Client: The target is UPF0434 protein IL1511 from Idiomarina loihiensis: MAIDKTTLAILACPKCKGKLTYYADKDELVCRGERLAYPIDENIPVLIADKARELSSEELEKVPS

The starting minibinder is: MNRRYKRVIVVDLNTGKVLDEDGDIMMSEREAVREAVRFARENGLTLLFITEEEIDGKPYEAYIHKADDGRFIAARFEIEPD

Modelled complex:
Amino acid sequence: MAIDKTTLAILACPKCKGKLTYYADKDELVCRGERLAYPIDENIPVLIADKARELSSEELEKVPS
Amino acid sequence: MNRRYKRVIVVDLNTGKVLDEDGDIMMSEREAVREAVRFARENGLTLLFITEEEIDGKPYEAYIHKADDGRFIAARFEIEPD
């Protein structure tokens, strides 16, 4: 995991305030409720909706809940 | 990204106290990132993450930092609506 667990614990989706789950395959932070994957740039989470990618239902099944 | 920023507010998130403010700026995203990096370096802060906030109906990008003493310091860039 590239991101520190302490930092991960304080993160929240900027749109819904929901929990973010680390998606190791893509090195992204996923909000399941918004179906968005936020990028991590140089180990810095970038929780900006305009920079997130939308996940399909199939891809969401691969992300730990 | 074509975002512009018109104000920066530095806040101690543990107390809610405004530490600094600079209004009437017109800053691009690249300039804001540069200033956030410089701010962290000059003050011995570690940048943890970047997020979006809405406060009193105004949109911000917030750069969330941690000081060595455990304080969380936010640099909030007010987004220019146009």
């Amino acid at each position: 995991m590239a991101i520190d667990k302490t930092t991960l614990a304080i993160l929240a989706c900027p749109k819904c305030k929901g929990k973010l789950t680390y998606y190791a395959d893509k090195d992204e932070l996923v909000c399941r409720g918004e179906r968005l994957a936020y990028p991590i740039d140089e180990n810095i989470p970038v929780l900006i909706a305009d920079k997130a990618r939308e996940l399909s239902s199939e891809e969401l099944e691969k992300v730990p809940s | 990204m074509n975002r512009r920023y018109k104000r920066v507010i530095v806040v101690d998130l543990n107390t809610g106290k405004v530490l600094d403010e600079d209004g009437d700026i017109m800053m691009s995203e690249r300039e804001a990132v540069r200033e956030a990096v410089r701010f962290a370096r000059e003050n011995g802060l570690t940048l943890l993450f970047i997020t979006e906030e809405e406060i009193d109906g105004k949109p911000y990008e917030a750069y969330i930092h941690k000081a060595d003493d455990g304080r969380f310091i936010a640099a909030r860039f007010e987004i220019e609506p146009d």

Consultant: The structures and binding changes all come from computational predictions, not measurements.

Client: Does the binder variant Leu48→Thr/Phe49→Val/Ile50→Val/Glu52→Phe retain, exceed or fall short of the starting design's binding?

Consultant: It falls short in the prediction, so the starting design stays. The smaller valines give up contacts: position 49 loses target Ile10, and position 50 loses target Ile44. Phe52 reaches target Pro14 and the backbone of target Leu47, but drops the contact with target Ile48 and the hydrogen bond to the backbone of target Ala49. Gains elsewhere, including a salt bridge from binder Lys66 to target Asp4, apparently do not compensate.

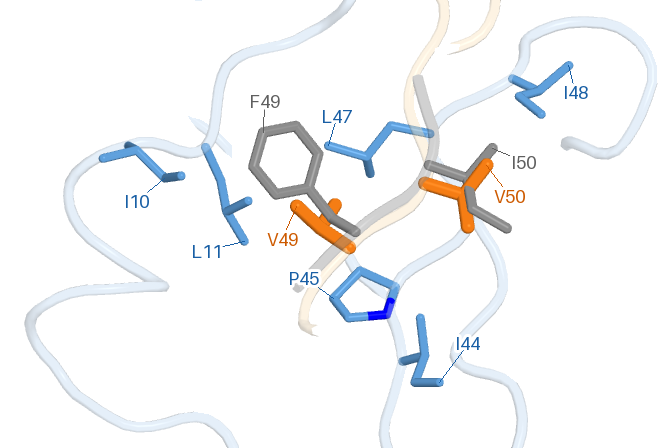
Phe49→Val and Ile50→Val are shown near target Ile10, Leu11 and Ile44, with old side chains gray, new ones orange and target residues blue. Each close-up shows one of several predicted models, with close polar atoms joined by dashes; the text follows the consensus of the predictions, so the two can differ.

Client: Does Met1→Ser/Val37→Lys reduce how well the binder holds the target?

Consultant: No, the predicted hold becomes firmer, making this the best design so far. Ser1 loses methionine's faint contact with target Asp50, while Lys37 just reaches target Glu42 from the binder's first helix. A positive charge near that acidic residue may help, but the contacts are slight and neither mutation is tested alone.

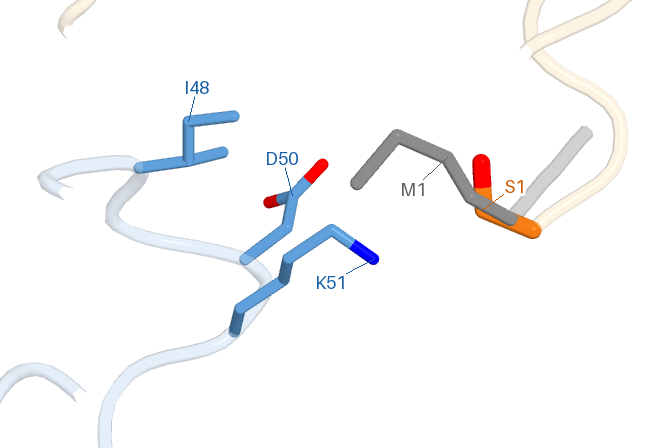
Met1→Ser is shown with target Ile48, Asp50 and Lys51.

Client: If Arg3→Val/Ile50→Tyr/Glu61→Leu were made, would binding suffer?

Consultant: No, it is predicted to hold about steady, and the mutations are not kept. Tyr50 preserves the backbone hydrogen bonds to target Pro45 and Leu47 and adds contact with target Val46. However, Val3 cannot form arginine's salt bridge to target Asp50, Leu61 only grazes target Ile48, and binder Glu52 loses its bond to target Ala49. Gains and losses may roughly cancel.

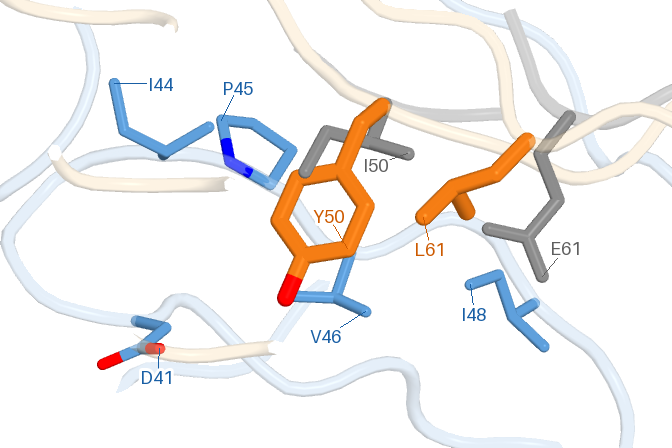
Ile50→Tyr and Glu61→Leu are shown with target Ile44, Val46 and Ile48.

Client: Up, down or flat: binding after Lys37→Tyr/Glu52→Trp?

Consultant: Down, by prediction, so neither is kept. In the best design so far, binder Glu52 lies against target Pro14 and Ile48 and hydrogen-bonds to the backbone of target Ala49. Trp52 loses these, keeping only the backbone bond to target Leu47, plausibly because its bulky ring cannot accept a hydrogen bond as a carboxylate does. Tyr37 also removes the positive charge near target Glu42 and merely brushes target Ile44.

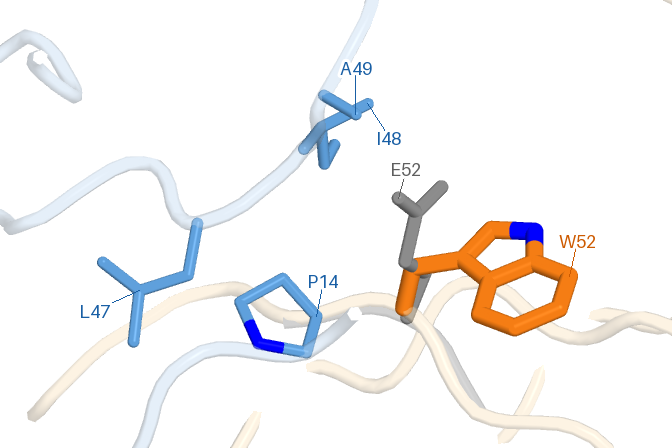
Glu52→Trp is shown with target Pro14, Leu47, Ile48 and Ala49.

Client: If the binder carried Ser28→Glu/Thr51→Ala, would its binding get stronger?

Consultant: No, it is expected to weaken slightly, and the pair is dropped. Binder Thr51 rests against target Leu47, which the shorter alanine hardly reaches. Binder position 28 has no lasting target contact with either side chain. The reduced packing is a possible cause, though an effect of the added negative charge cannot be excluded.

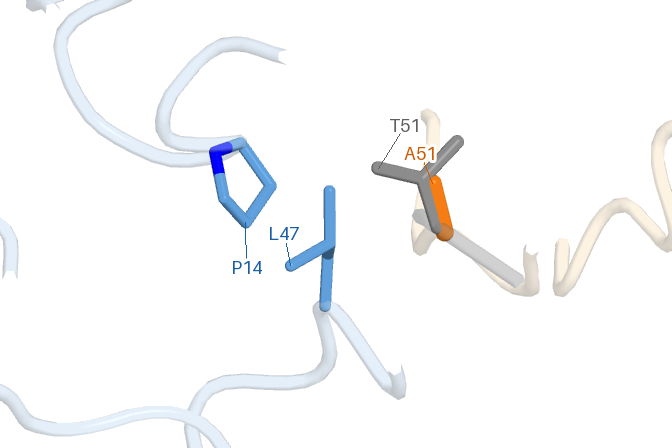
Thr51→Ala is shown with target Pro14 and Leu47.

Client: Does the Leu47→Phe/Phe49→Lys/Glu52→Met variant lose affinity?

Consultant: Yes, predicted affinity falls sharply, and the variant is set aside. Binder Phe49 covers a hydrophobic patch of target Ile10, Leu11, Pro45 and Leu47. Lys49 reaches only the leucines and brings a charge onto that nonpolar surface, which is probably costly. Met52 loses target Pro14 and the hydrogen bonds to target Leu47 and Ala49, so it may share the blame. Binder Phe47 meets target Ile44 just as leucine does.

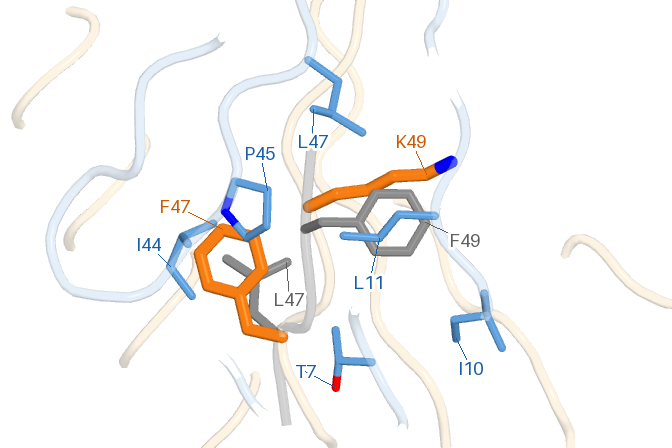
Phe49→Lys and Leu47→Phe are shown with target Ile10, Leu11, Ile44, Pro45 and Leu47.

Client: Does Thr51→Ala/Pro59→Lys/His65→Phe/Asp68→Lys retain, exceed or fall short of the binding of the best design so far?

Consultant: It retains about the same computed binding and is not carried forward. Ala51 only skims target Leu47 and Ile48, and the other mutated positions make no steady target contact. Binder Arg3 loses its salt bridge and binder Phe49 loses target Ile10, while binder Leu48 gains target Thr7. The contacts do not explain the even result well, but it suggests that alanine at 51 costs little.

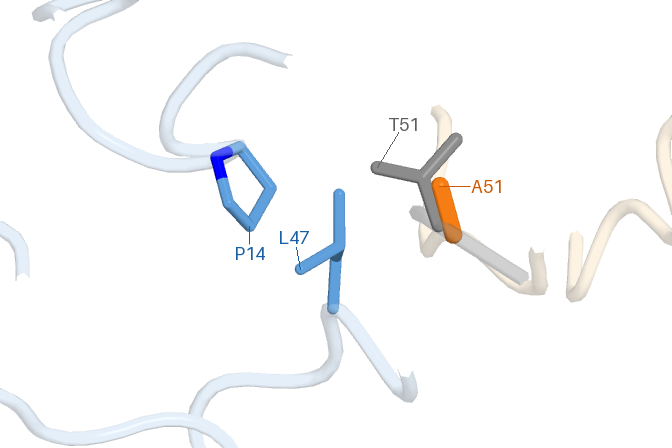
Thr51→Ala is shown beside target Pro14 and Leu47.

Client: Does Val33→Phe/Asp56→Asn/Glu61→Ala/Asp68→Lys loosen the binder's hold?

Consultant: No, the modelled hold becomes slightly firmer, and this is now the best design so far. Binder Val33 has no stable contact with the target, whereas the larger phenylalanine extends from the helix to target Glu42 and Ile44. That added packing may outweigh Ala61 giving up target Ile48. Binder positions 56 and 68 stay out of contact, although no variant isolates Phe33 as the cause.

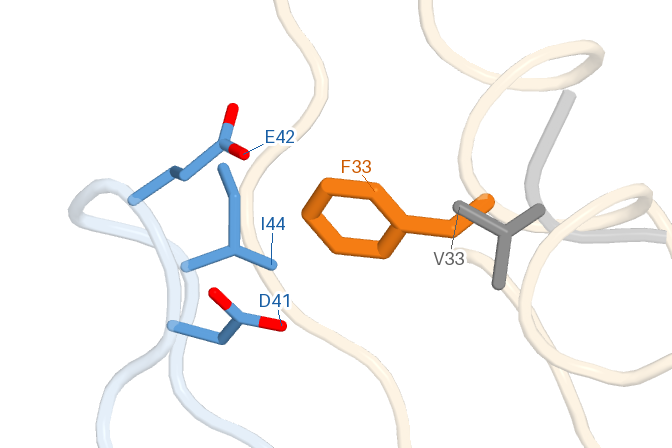
Val33→Phe is shown with target Asp41, Glu42 and Ile44.

Client: Would binding suffer with Tyr5→Phe/Asp20→Glu/Lys58→Ile/His65→Phe?

Consultant: No, it is expected to stay roughly level, so the best design so far is unchanged. None of these binder positions engages the target steadily before or after. Elsewhere, binder Arg3 loses its salt bridge to target Asp50 and binder Phe33 loses target Glu42, which suggests that neither contact is essential.

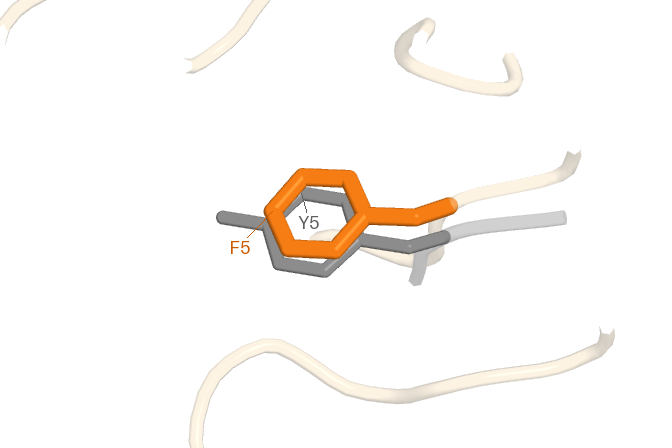
Tyr5→Phe is shown, with no target residue close enough to be drawn.

Client: Is binding up, down or flat after Leu47→Met/Leu48→Ile/Ile50→Met?

Consultant: Down in the prediction, so these are not kept. Binder positions 47 and 48 keep much the same contacts. Met50 retains the backbone pairing and its contact with target Val46 and Ile48, but loses target Ile44. Branched isoleucine favors a strand and may fit this surface better than flexible methionine. Binder Phe33 and Phe49 also lose target Glu42 and Ile10, respectively, so the cost may be spread out.

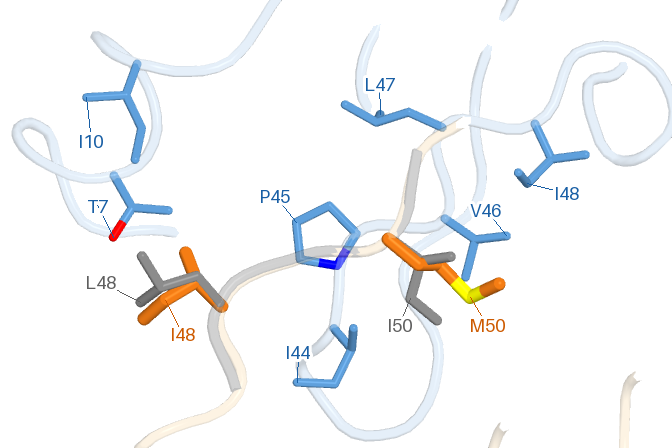
Ile50→Met and Leu48→Ile are shown with target Thr7, Ile10, Ile44, Val46 and Ile48.

Client: Would a binder carrying Tyr5→Phe/Asp82→Asn bind more strongly?

Consultant: No, predicted binding weakens instead, and the pair is dropped. Neither position makes steady contact with the target, so there is no direct explanation. The changes appear elsewhere: binder Glu52 loses target Pro14 and its backbone bond to target Leu47, and sits near the like charge of target Asp50. Binder Phe49 also loses target Ile10. A shift in how the binder sits might account for the result.

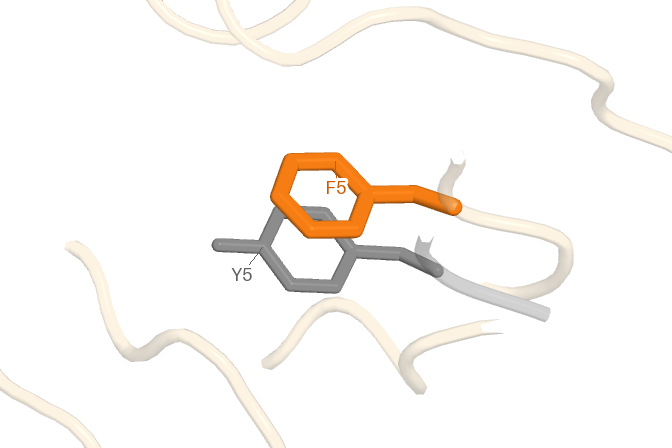
Tyr5→Phe is shown without target residues, as none is near enough to be drawn.

Client: Does the Leu48→His/Glu52→Leu variant lose affinity?

Consultant: Yes, it loses a great deal of computed affinity and is set aside. Leu52 still touches target Ile48, but loses target Pro14 and the hydrogen bonds to target Leu47 and Ala49. His48 settles against target Thr7, while binder Phe49 and Phe72 both part from target Ile10. Losing polar anchoring and hydrophobic cover together may explain the size of the drop.

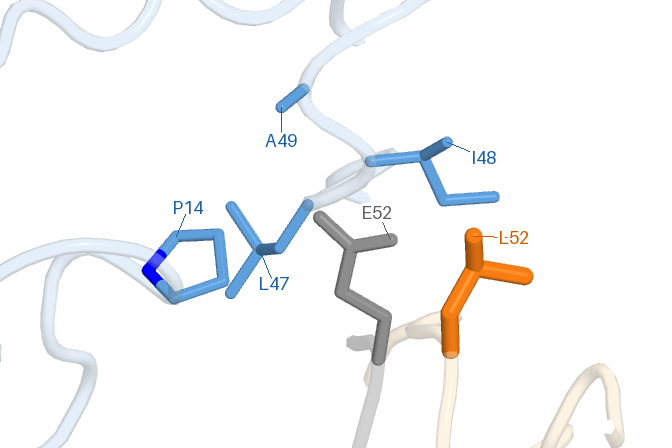
Glu52→Leu is shown with target Pro14, Leu47, Ile48 and Ala49.

Client: Does Glu29→Asn/Phe49→Trp/Ile50→Phe match, exceed or fall short of the best design so far?

Consultant: Its predicted binding falls far short, so nothing is kept. Neutral Asn29 loses the salt bridge to target Lys51. Trp49 still covers the hydrophobic patch, but Phe50 loses target Ile44 despite keeping the backbone pairing. Binder Phe33 also comes away from target Glu42 and Ile44, and binder Glu52 from target Pro14. The larger rings may disturb the fit, though their effect cannot be separated from that of the lost charge.

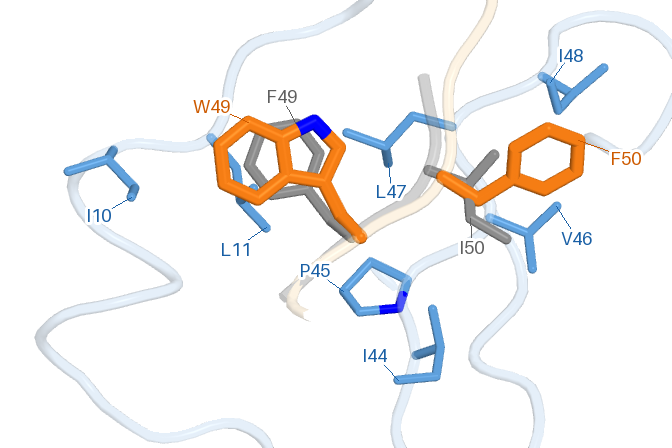
Ile50→Phe and Phe49→Trp are shown with target Ile10, Leu11, Ile44, Val46 and Ile48.

Client: Does Arg3→Leu/Glu54→Val/Glu80→Ala reduce the binder's hold on the target?

Consultant: No, the predicted hold becomes slightly firmer, and the mutations are kept. Leu3 trades the salt bridge with target Asp50 for packing against target Ile48 and Lys51, and the backbone of binder Ser1 gains a hydrogen bond to that lysine. Leucine may have the reach that valine lacks at this position. Binder positions 54 and 80 make no steady target contact, but removing their charges could contribute too.

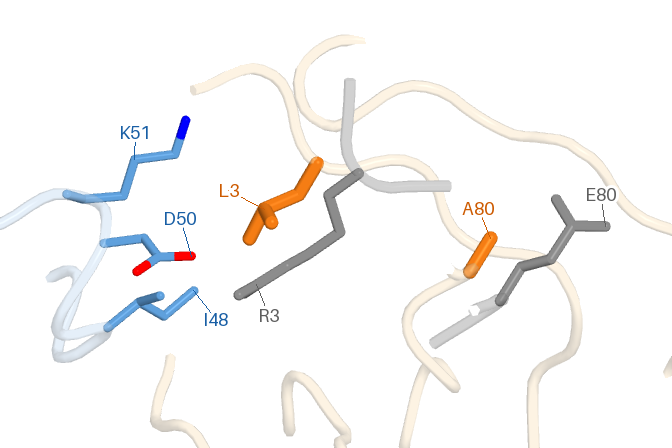
Arg3→Leu and Glu80→Ala are shown with target Ile48, Asp50 and Lys51.

Client: Which design ranks best overall?

Consultant: That last variant, with this sequence: SNLRYKRVIVVDLNTGKVLDEDGDIMMSEREAFREAKRFARENGLTLLFITEEVINGKPYAAYIHKAKDGRFIAARFEIAPD

It carries Met1→Ser/Arg3→Leu/Val33→Phe/Val37→Lys/Glu54→Val/Asp56→Asn/Glu61→Ala/Asp68→Lys/Glu80→Ala. Its predicted binding is far better than the starting design's, and its interface is modelled with confidence.

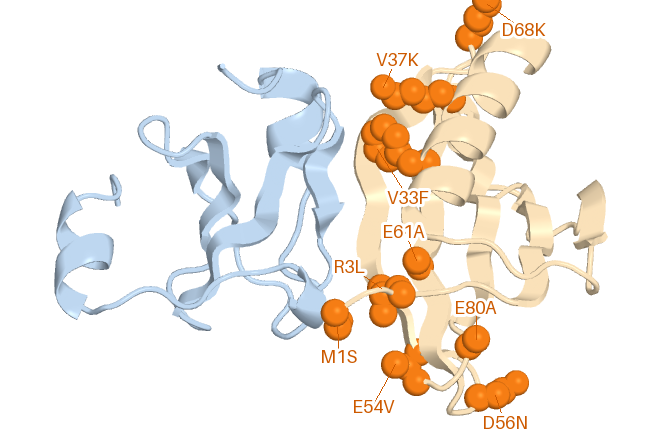
The whole final complex is shown with the target pale blue, the binder pale orange and the side chains that differ from the start as orange spheres.

Client: What does this target want from a binder?

Consultant: The predictions favor a binder strand that pairs with the backbone of target Pro45 and Leu47 and covers the hydrophobic surface on either side. Binder Phe49 meets target Ile10, Leu11 and Pro45, while binder Ile50 meets target Ile44, Val46 and Ile48, with support from binder Leu47, Thr51 and Phe72. Binder Glu52 adds a hydrogen bond to the backbone of target Ala49, and every variant replacing it ranks lower, though always alongside other mutations.

Around that strand, they favor nonpolar side chains with enough reach, such as binder Leu3 and Phe33, and complementary charges on the helix. In the final model, binder Glu29 pairs with target Lys51, binder Arg30 with target Asp41 and Glu42, and binder Lys37 with target Glu42.

Because the mutations come in groups, the warnings are inferences. The predictions argue against a charged or small residue at binder position 49, a hydrophobic replacement at 52, removing the charge at 29, and any side chain at 50 that gives up target Ile44.